Antibody mutations at the surface of an HTH cro/C1-type domain-containing protein

A glutamine on one helix of our target sits where the antibody's first and third light-chain loops meet, and both reach it with backbone hydrogen bonds. The target is an HTH cro/C1-type domain-containing protein, and the binder is an antibody Fv. Every structure and outcome here is a computed prediction, and nothing comes from an assay.

Target sequence: MQIRPIHTDQDYRAALKQVSVLFDNEPEPGTPEGDYFDVMITLIEAYEARQFPVDLPNPIEAIKFRMEQSGLSAADLAPAIGRTNRVYEVLNGKRALTLPMIWKLHQLFGIPAQSLIKPGKSV

Starting antibody: VH: EVQLLESGGGLVQPGGSLRLSCAASGFISDYDMLSWVRQAPGKGLEWVSSILVSSGRTYYADSVKGRFTISRDNSKNTLYLQMNSLRAEDTAVYYCARLDFDDESDDKDPHVWGQGTTVTVSS VL: QAVLTQPASLSASPGASASLTCTLRSGLSIGGYSVYWYQQKPGSPPQYLLRYMTDSDKQQGSGVPSRFSGSKDASANAGILLISGLQSEDEADYYCMIIYNMEEVFGGGTKLTVL

Backbone model:
Amino acid sequence: MQIRPIHTDQDYRAALKQVSVLFDNEPEPGTPEGDYFDVMITLIEAYEARQFPVDLPNPIEAIKFRMEQSGLSAADLAPAIGRTNRVYEVLNGKRALTLPMIWKLHQLFGIPAQSLIKPGKSV
Amino acid sequence: EVQLLESGGGLVQPGGSLRLSCAASGFISDYDMLSWVRQAPGKGLEWVSSILVSSGRTYYADSVKGRFTISRDNSKNTLYLQMNSLRAEDTAVYYCARLDFDDESDDKDPHVWGQGTTVTVSS
Amino acid sequence: QAVLTQPASLSASPGASASLTCTLRSGLSIGGYSVYWYQQKPGSPPQYLLRYMTDSDKQQGSGVPSRFSGSKDASANAGILLISGLQSEDEADYYCMIIYNMEEVFGGGTKLTVL
């Protein structure tokens, strides 16, 4: 398990890929994999907070708007986000959107990618 | 590791009905979409219908809406296509397919196809 | 409504390379969609080859030789399947596909002839 600083977009995309591997086998808190996952998420969130300082529409509100517009449930978002509990974590602001999630939300549900890039400031 | 086997094809008169079955073996997850794709003689691939494993939400091509119904029996791991009001242009080989949206899966083929079952609609 | 256009046929010599295009119409950008590629031989179902979204987000099918690769041409708004070192067994129909608003959209297919 390697932990590296995230300075560039390339570093960020690599970190997203590493973390995405753990989504299917959710590591237990307090295990080595769980600690690695928590550290990587923290680094990713810090980079996102620095790189997206401009206040754009809340990405979570953009997703919720599309869900309401198209009559989608949280379970309908599983192909883009993952297991239903992870979907609820994203919708409740407890889990940040990753780049792979954003691409899938865009292509599968027609959400403009620009609306999904910025974290919401109201949270 | 996922294997799909279609059945239920045959000769039917215009206006008739037919039900296709697809037995799935192996692991089906919330990342999966199960589909019917058809191919008319000498023609290309045409998507017919899909069902999302996570929510049960169904999708249909315009050419079959109102005539075809996709469904799934989770207890038997079986996908169905009920085809009503059949027309000559529905004549095709019908493939059952599974698309896995989990791009981080090791060594899995994300799109697995069955062998196909032939439907002929003729007077 | 998304439309994918493929050339109906393409010919190339053994040992050469073939570049198969999959052009996205309807004012959509190919950059926002994973492009899936399939090979189909007569009498057989389609076989998954690979998926390409970006150089860091792609996947090769099980047992698919590395001489098959995917890319995108942004100026042509197209997905590309490159087959290098062509062999006679590569003669087949090739389809591209995207998922657009949960619907599978297939191209019309390209018949590749190796002569």

HC and LC mark the antibody's heavy and light chains, and residues without either label belong to the target. Numbering runs sequentially along each chain. At the start, the light chain gathers around Gln107 and Leu108, CDR-H2 covers Ala75 and Asp76, and HC Phe101 bridges Pro79 and Leu108. We compare each mutant with the reference, the best design so far.

1. LC Asn101Arg leaves predicted binding about the same, so we keep the starting design. This CDR-L3 position retains its backbone hydrogen bond to Gln107, which may explain the tolerance. The arginine rests against Gly110, where asparagine made a hydrogen bond, and brings its positive charge near Arg66.

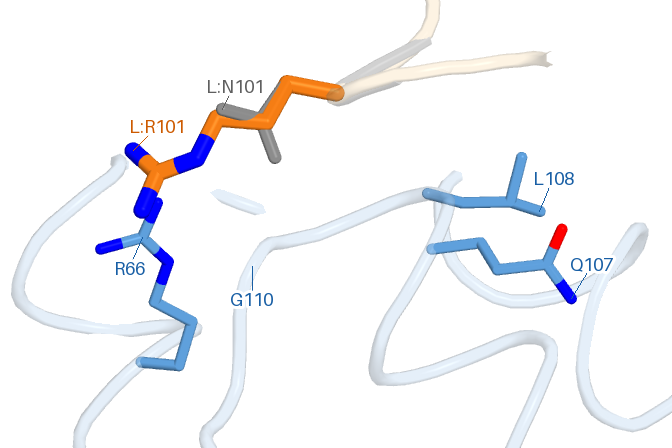
LC Asn101Arg is overlaid on the new pose, with the old side chain gray, the new one orange, and target residues Arg66, Gln107 and Gly110 blue. Here and below, any dashes link polar atoms that lie close in one sampled model; the discussion ignores those that don't recur across predictions.

2. HC Ser55Tyr/HC Ser105Arg/LC Met102Ile scores far below the reference. HC Ser55 normally hydrogen bonds to Asp76, LC Met102 lies against Leu108 and Phe109, and HC Ser105 has no lasting contact. Tyrosine may be too bulky beside Asp76, but the mutant cannot be placed reliably, and we cannot separate its mutations.

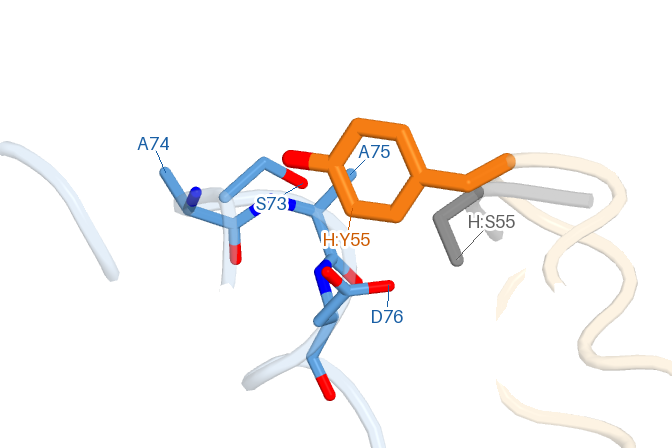
HC Ser55Tyr is laid onto the reference pose near Ala75 and Asp76.

3. LC Gly32Asn is predicted to impair binding. The CDR-L1 glycine only grazes Trp103, His106 and Gln107, and the mutant has no dependable pose, so the contacts do not explain the loss.

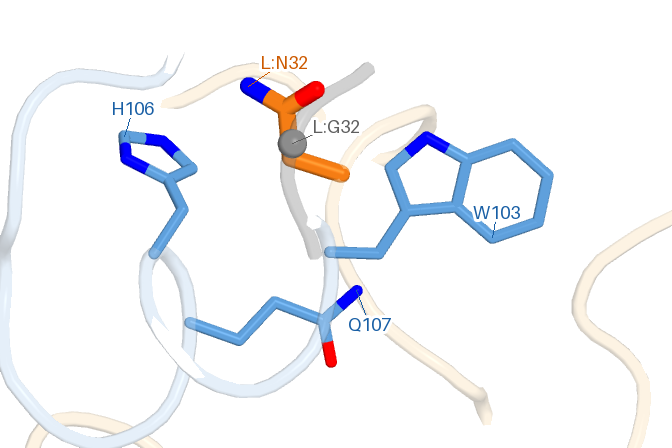
LC Gly32Asn appears with Trp103, His106 and Gln107.

4. With HC Tyr31Gln/HC Phe101Leu/LC Asn101Lys, predicted affinity decreases. The original side chains meet Gly82, the Pro79 and Leu108 pair, and Gly110, respectively. The new contacts are uncertain. Leucine may fill the space less well than a phenyl ring, though any of the three mutations could be responsible.

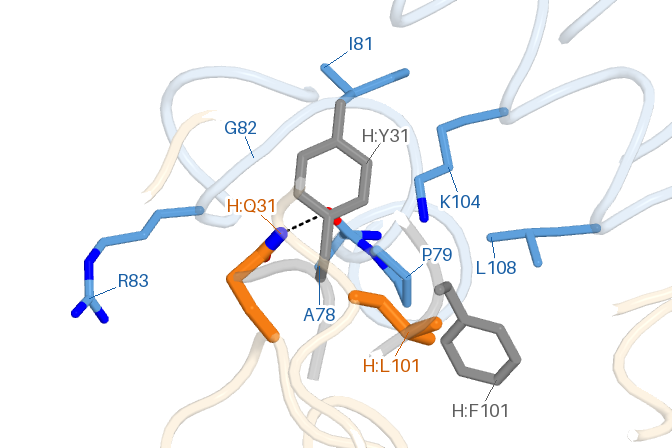
HC Tyr31Gln and HC Phe101Leu are shown among Pro79, Gly82, Lys104 and Leu108.

5. HC Tyr31Glu/LC Gly31Ser is a poorer predicted binder. In CDR-H1, an aromatic ring lying on Gly82 becomes a carboxylate, while in CDR-L1, a glycine that brushes Trp103 gains a side chain. Burying a charge could be costly, but we have no trustworthy pose to check.

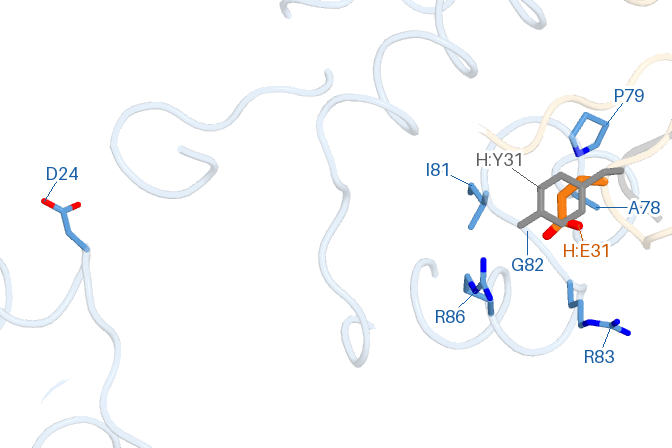
HC Tyr31Glu is drawn beside Pro79, Gly82 and Arg83.

6. HC Arg57Gln/HC Glu104Met/LC Ser34Thr is computed to be strongly unfavorable, and its placement is unresolved. In the reference, HC Arg57 forms a salt bridge with Asp76, hydrogen bonds to the Gly71 backbone and leans on Leu72. HC Glu104 has no steady partner, and LC Ser34 bonds to Gln107 through its backbone. Losing the arginine's charge is a plausible cause.

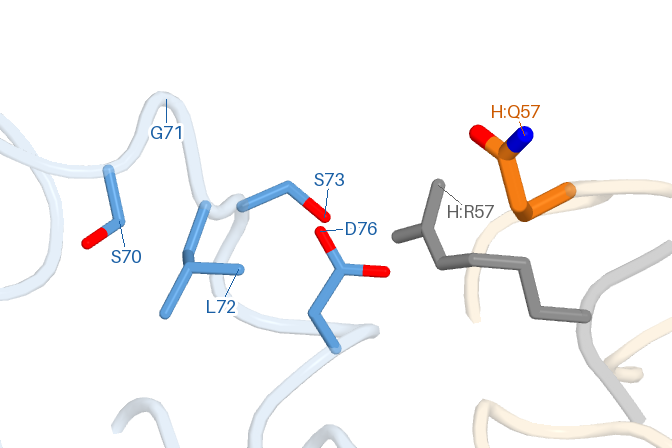
HC Arg57Gln is shown with Gly71, Leu72 and Asp76.

7. HC Ser54Val scores below the reference. Serine in this CDR-H2 position hydrogen bonds to the Ala75 backbone, whereas valine can only rest against that residue. The antibody shifts, bringing HC Tyr31 onto Arg83 and breaking the bond from LC Ser34 to Gln107. This single mutation suggests that the hydroxyl is worth more here than nonpolar contact.

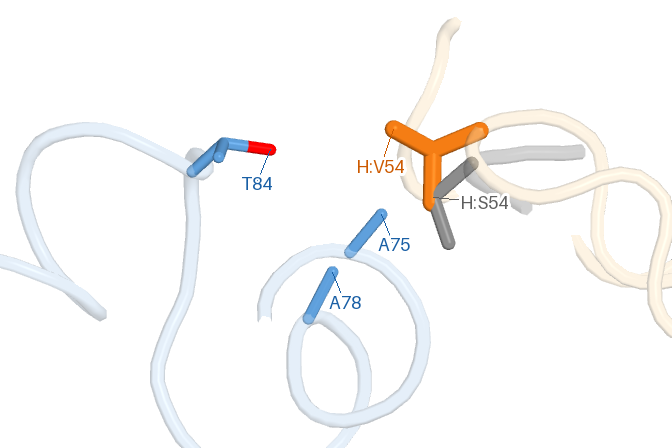
HC Ser54Val is overlaid on the new pose near Ala75, Ala78 and Thr84.

8. HC Ser54Ile/LC Gly32Leu/LC Ser34Thr is predicted to improve binding and becomes the reference. LC Leu32 now lies against His106 and makes a backbone hydrogen bond to Gln107, which LC Thr34 only skims. Isoleucine, like valine, trades the Ala75 hydrogen bond for packing. As the pose moves, HC Tyr31 leaves Gly82 for Arg83 and Thr84, and HC Phe101 loses its contacts with Lys104 and Leu108. The leucine is a tempting explanation, but it is not tested alone.

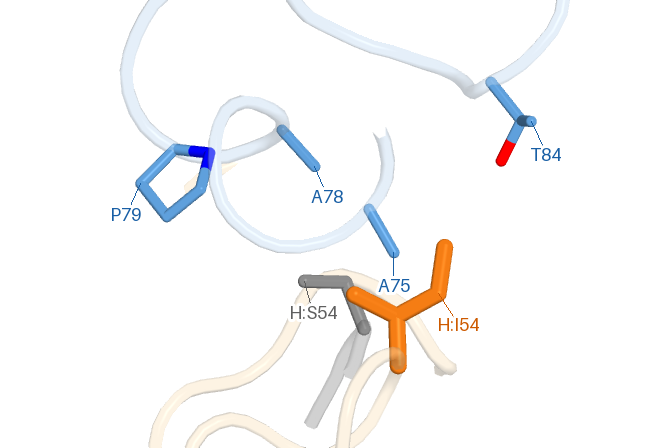
HC Ser54Ile appears beside Ala75, Ala78, Pro79 and Thr84.

9. For HC Tyr31Asp/HC Arg57Leu/LC Met53Thr, predicted affinity decreases sharply. We replace the tyrosine bonded to Thr84, the arginine paired with Asp76, and the CDR-L2 methionine lying on Trp103. No reliable pose emerges, but the shorter replacements probably give up contacts across the site.

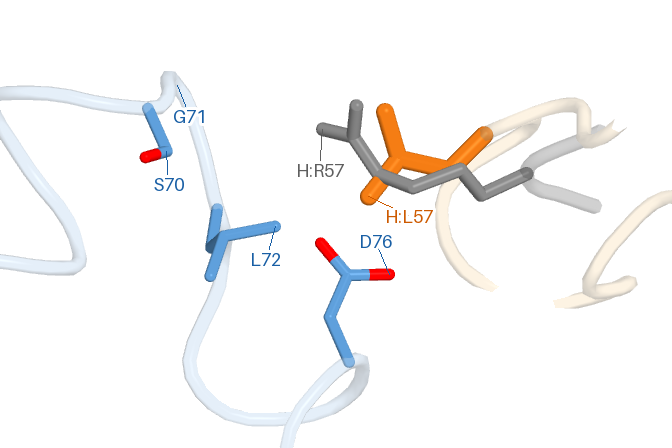
HC Arg57Leu is drawn with Gly71, Leu72 and Asp76.

10. HC Tyr31Gln/LC Met102Ala is a much better predicted binder, and we carry both mutations forward. Where tyrosine reached Arg83 and Thr84, glutamine hydrogen bonds to the Pro79 backbone and nestles against Pro79 and Gly82. Alanine gives up methionine's packing with Pro79 and Phe109, keeps Leu108, and adds a backbone hydrogen bond to Gln107. HC Phe101 regains Lys104 and Leu108, although HC Asp102 and HC Asp103 lose salt bridges to Arg83 and Arg86. Smaller side chains may let the central contacts settle, but neither mutation can take sole credit. The same glutamine is in mutant 4, so context evidently matters.

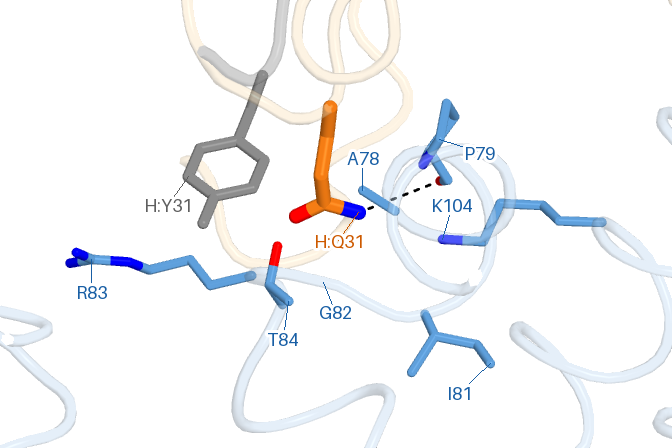
HC Tyr31Gln is shown with Pro79, Gly82, Arg83 and Thr84.

11. HC Gln31Glu/LC Leu32Asp is predicted to impair binding severely. Glutamate still touches Gly82 but loses the bond to Pro79, as we would expect, since a carboxylate cannot donate to a backbone carbonyl as an amide can. Aspartate makes only glancing contact with His106, where leucine packed. Both charges may also be costly to strip of water.

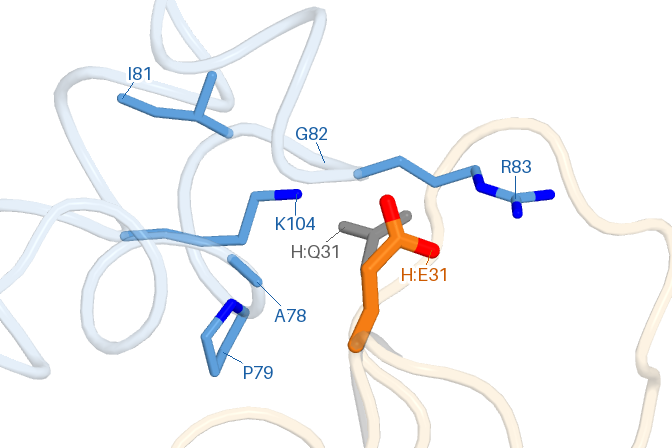
HC Gln31Glu appears near Pro79, Ile81 and Gly82.

12. HC Gln31Tyr/LC Gly31Ser/LC Leu32Gly scores far below the reference. Tyrosine exchanges Pro79 for contacts with Ala78 and Arg83, glycine gives up the packing against His106, and serine hardly reaches Trp103. Elsewhere, HC Leu52 comes off Asp76, LC Ile99 comes off Leu108, and LC Thr34 loses a hydrogen bond to Gln107. The effect seems to spread beyond the mutated positions.

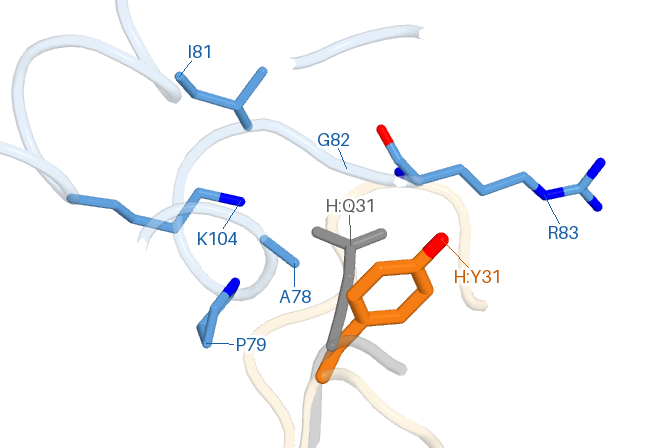
HC Gln31Tyr is drawn among Ala78, Pro79, Gly82 and Arg83.

13. HC Phe101Val/LC Leu32Lys is computed to be highly unfavorable. The CDR-H3 phenylalanine spans Pro79, Lys104 and Leu108, and valine is probably too short to do the same. Lysine also puts a charge where leucine met His106. Without a credible pose, both explanations remain tentative.

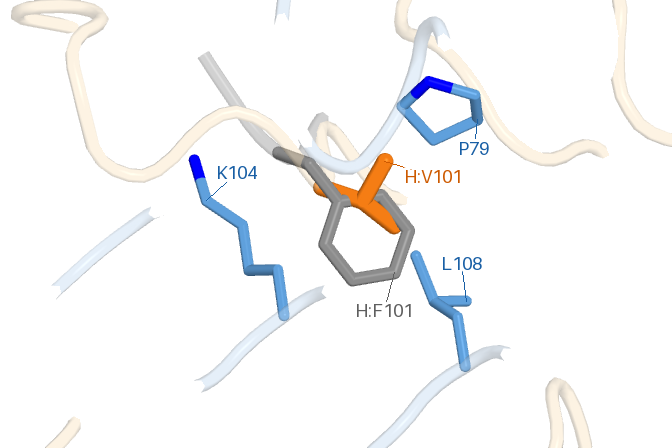
HC Phe101Val is laid onto the reference pose with Pro79, Lys104 and Leu108.

14. With HC Ile54Ser, predicted affinity increases, and this mutant becomes the reference. The hydrogen bond to the Ala75 backbone returns in place of isoleucine's packing. Serine now scores above both valine and isoleucine in single-mutation comparisons, which suggests that mutant 8 gains despite its isoleucine.

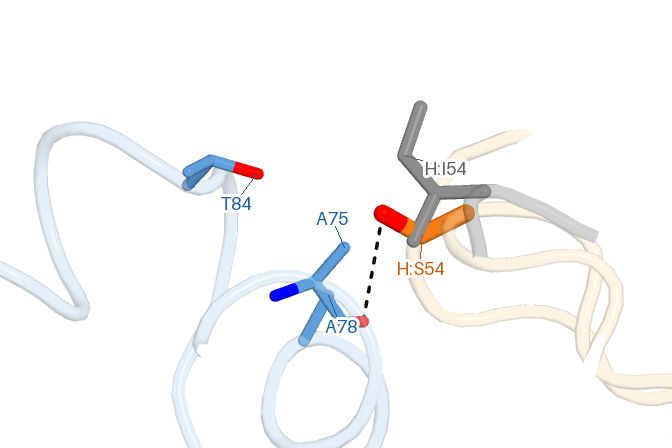
HC Ile54Ser is shown beside Ala75, Ala78 and Thr84.

15. HC Phe101Lys/HC Asp103Gly is a far poorer predicted binder. It places a positive charge at a largely nonpolar contact beside Lys104 and removes the aspartate that pairs with that lysine. The new arrangement is uncertain, but lost packing and charge repulsion are both reasonable suspects.

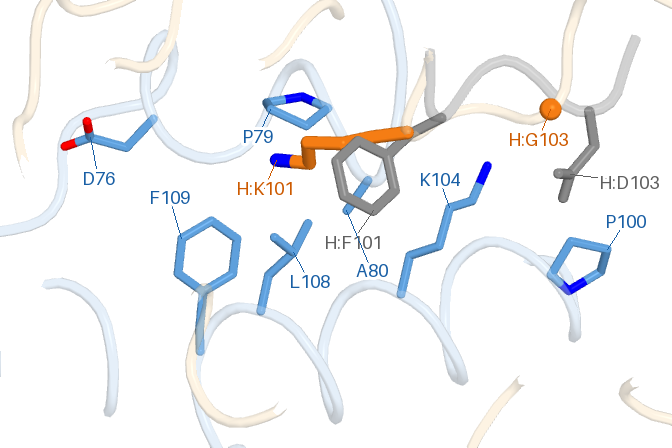
HC Phe101Lys/HC Asp103Gly is laid onto the reference pose near Pro79, Lys104 and Leu108.

16. HC Gln31Thr/HC Arg57Asn/LC Leu32Thr is predicted to impair binding greatly. HC Thr31 stays against Pro79 and Gly82 but lacks glutamine's hydrogen bond, and HC Asn57 scarcely reaches Leu72 or Asp76. Packing also disappears between HC Ser55 and Ala75, and between LC Ile99 and Leu108. LC Thr32 touches Trp103 and hydrogen bonds to His106 and Gln107, apparently too little to compensate.

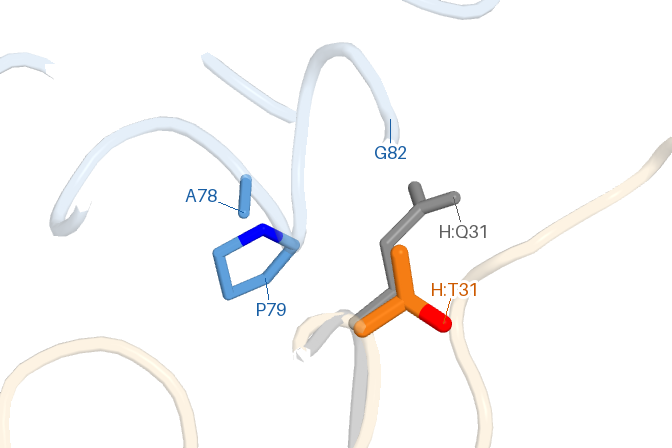
HC Gln31Thr is overlaid on the new pose with Ala78, Pro79 and Gly82.

The best design overall is mutant 14, a far better predicted binder than the start, with a confidently modelled interface. It carries HC Tyr31Gln/LC Gly32Leu/LC Ser34Thr/LC Met102Ala.

Final antibody: VH: EVQLLESGGGLVQPGGSLRLSCAASGFISDQDMLSWVRQAPGKGLEWVSSILVSSGRTYYADSVKGRFTISRDNSKNTLYLQMNSLRAEDTAVYYCARLDFDDESDDKDPHVWGQGTTVTVSS VL: QAVLTQPASLSASPGASASLTCTLRSGLSIGLYTVYWYQQKPGSPPQYLLRYMTDSDKQQGSGVPSRFSGSKDASANAGILLISGLQSEDEADYYCMIIYNAEEVFGGGTKLTVL

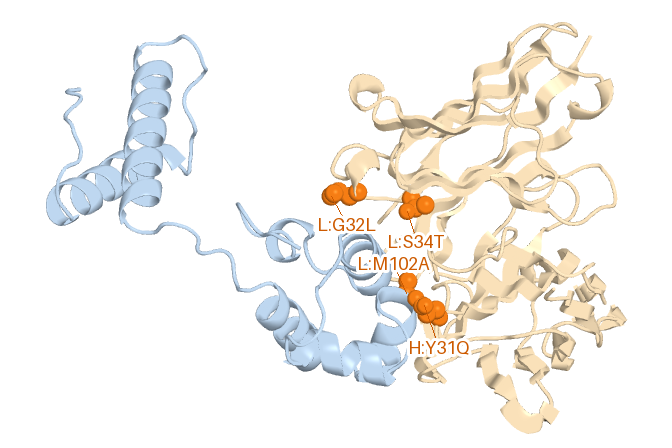
The whole final complex shows the target in pale blue, the antibody in pale orange, and side chains that differ from the start as orange spheres.

So what does this target want? The predictions favor hydrogen-bond donors facing its exposed backbone: serine at HC 54 for Ala75, and glutamine at HC 31 for Pro79. They favor keeping the aromatic HC Phe101 between Pro79 and Leu108, the small HC Ser55 and the long, positive HC Arg57 at Asp76, and the acidic HC Asp103 opposite Lys104. On the light chain, they favor leucine at LC 32 against His106, threonine at LC 34 beside Gln107, and a small alanine at LC 102, where the CDR-L3 backbone bonds to Gln107 and Leu108.

They argue against branched nonpolar side chains at HC 54, acids at HC 31, charges or asparagine at LC 32, and shorter neutral residues at HC 57, as well as giving up the ring at HC 101. The preference at HC 54 has the most direct support, while most of the others are inferred from mutations made together.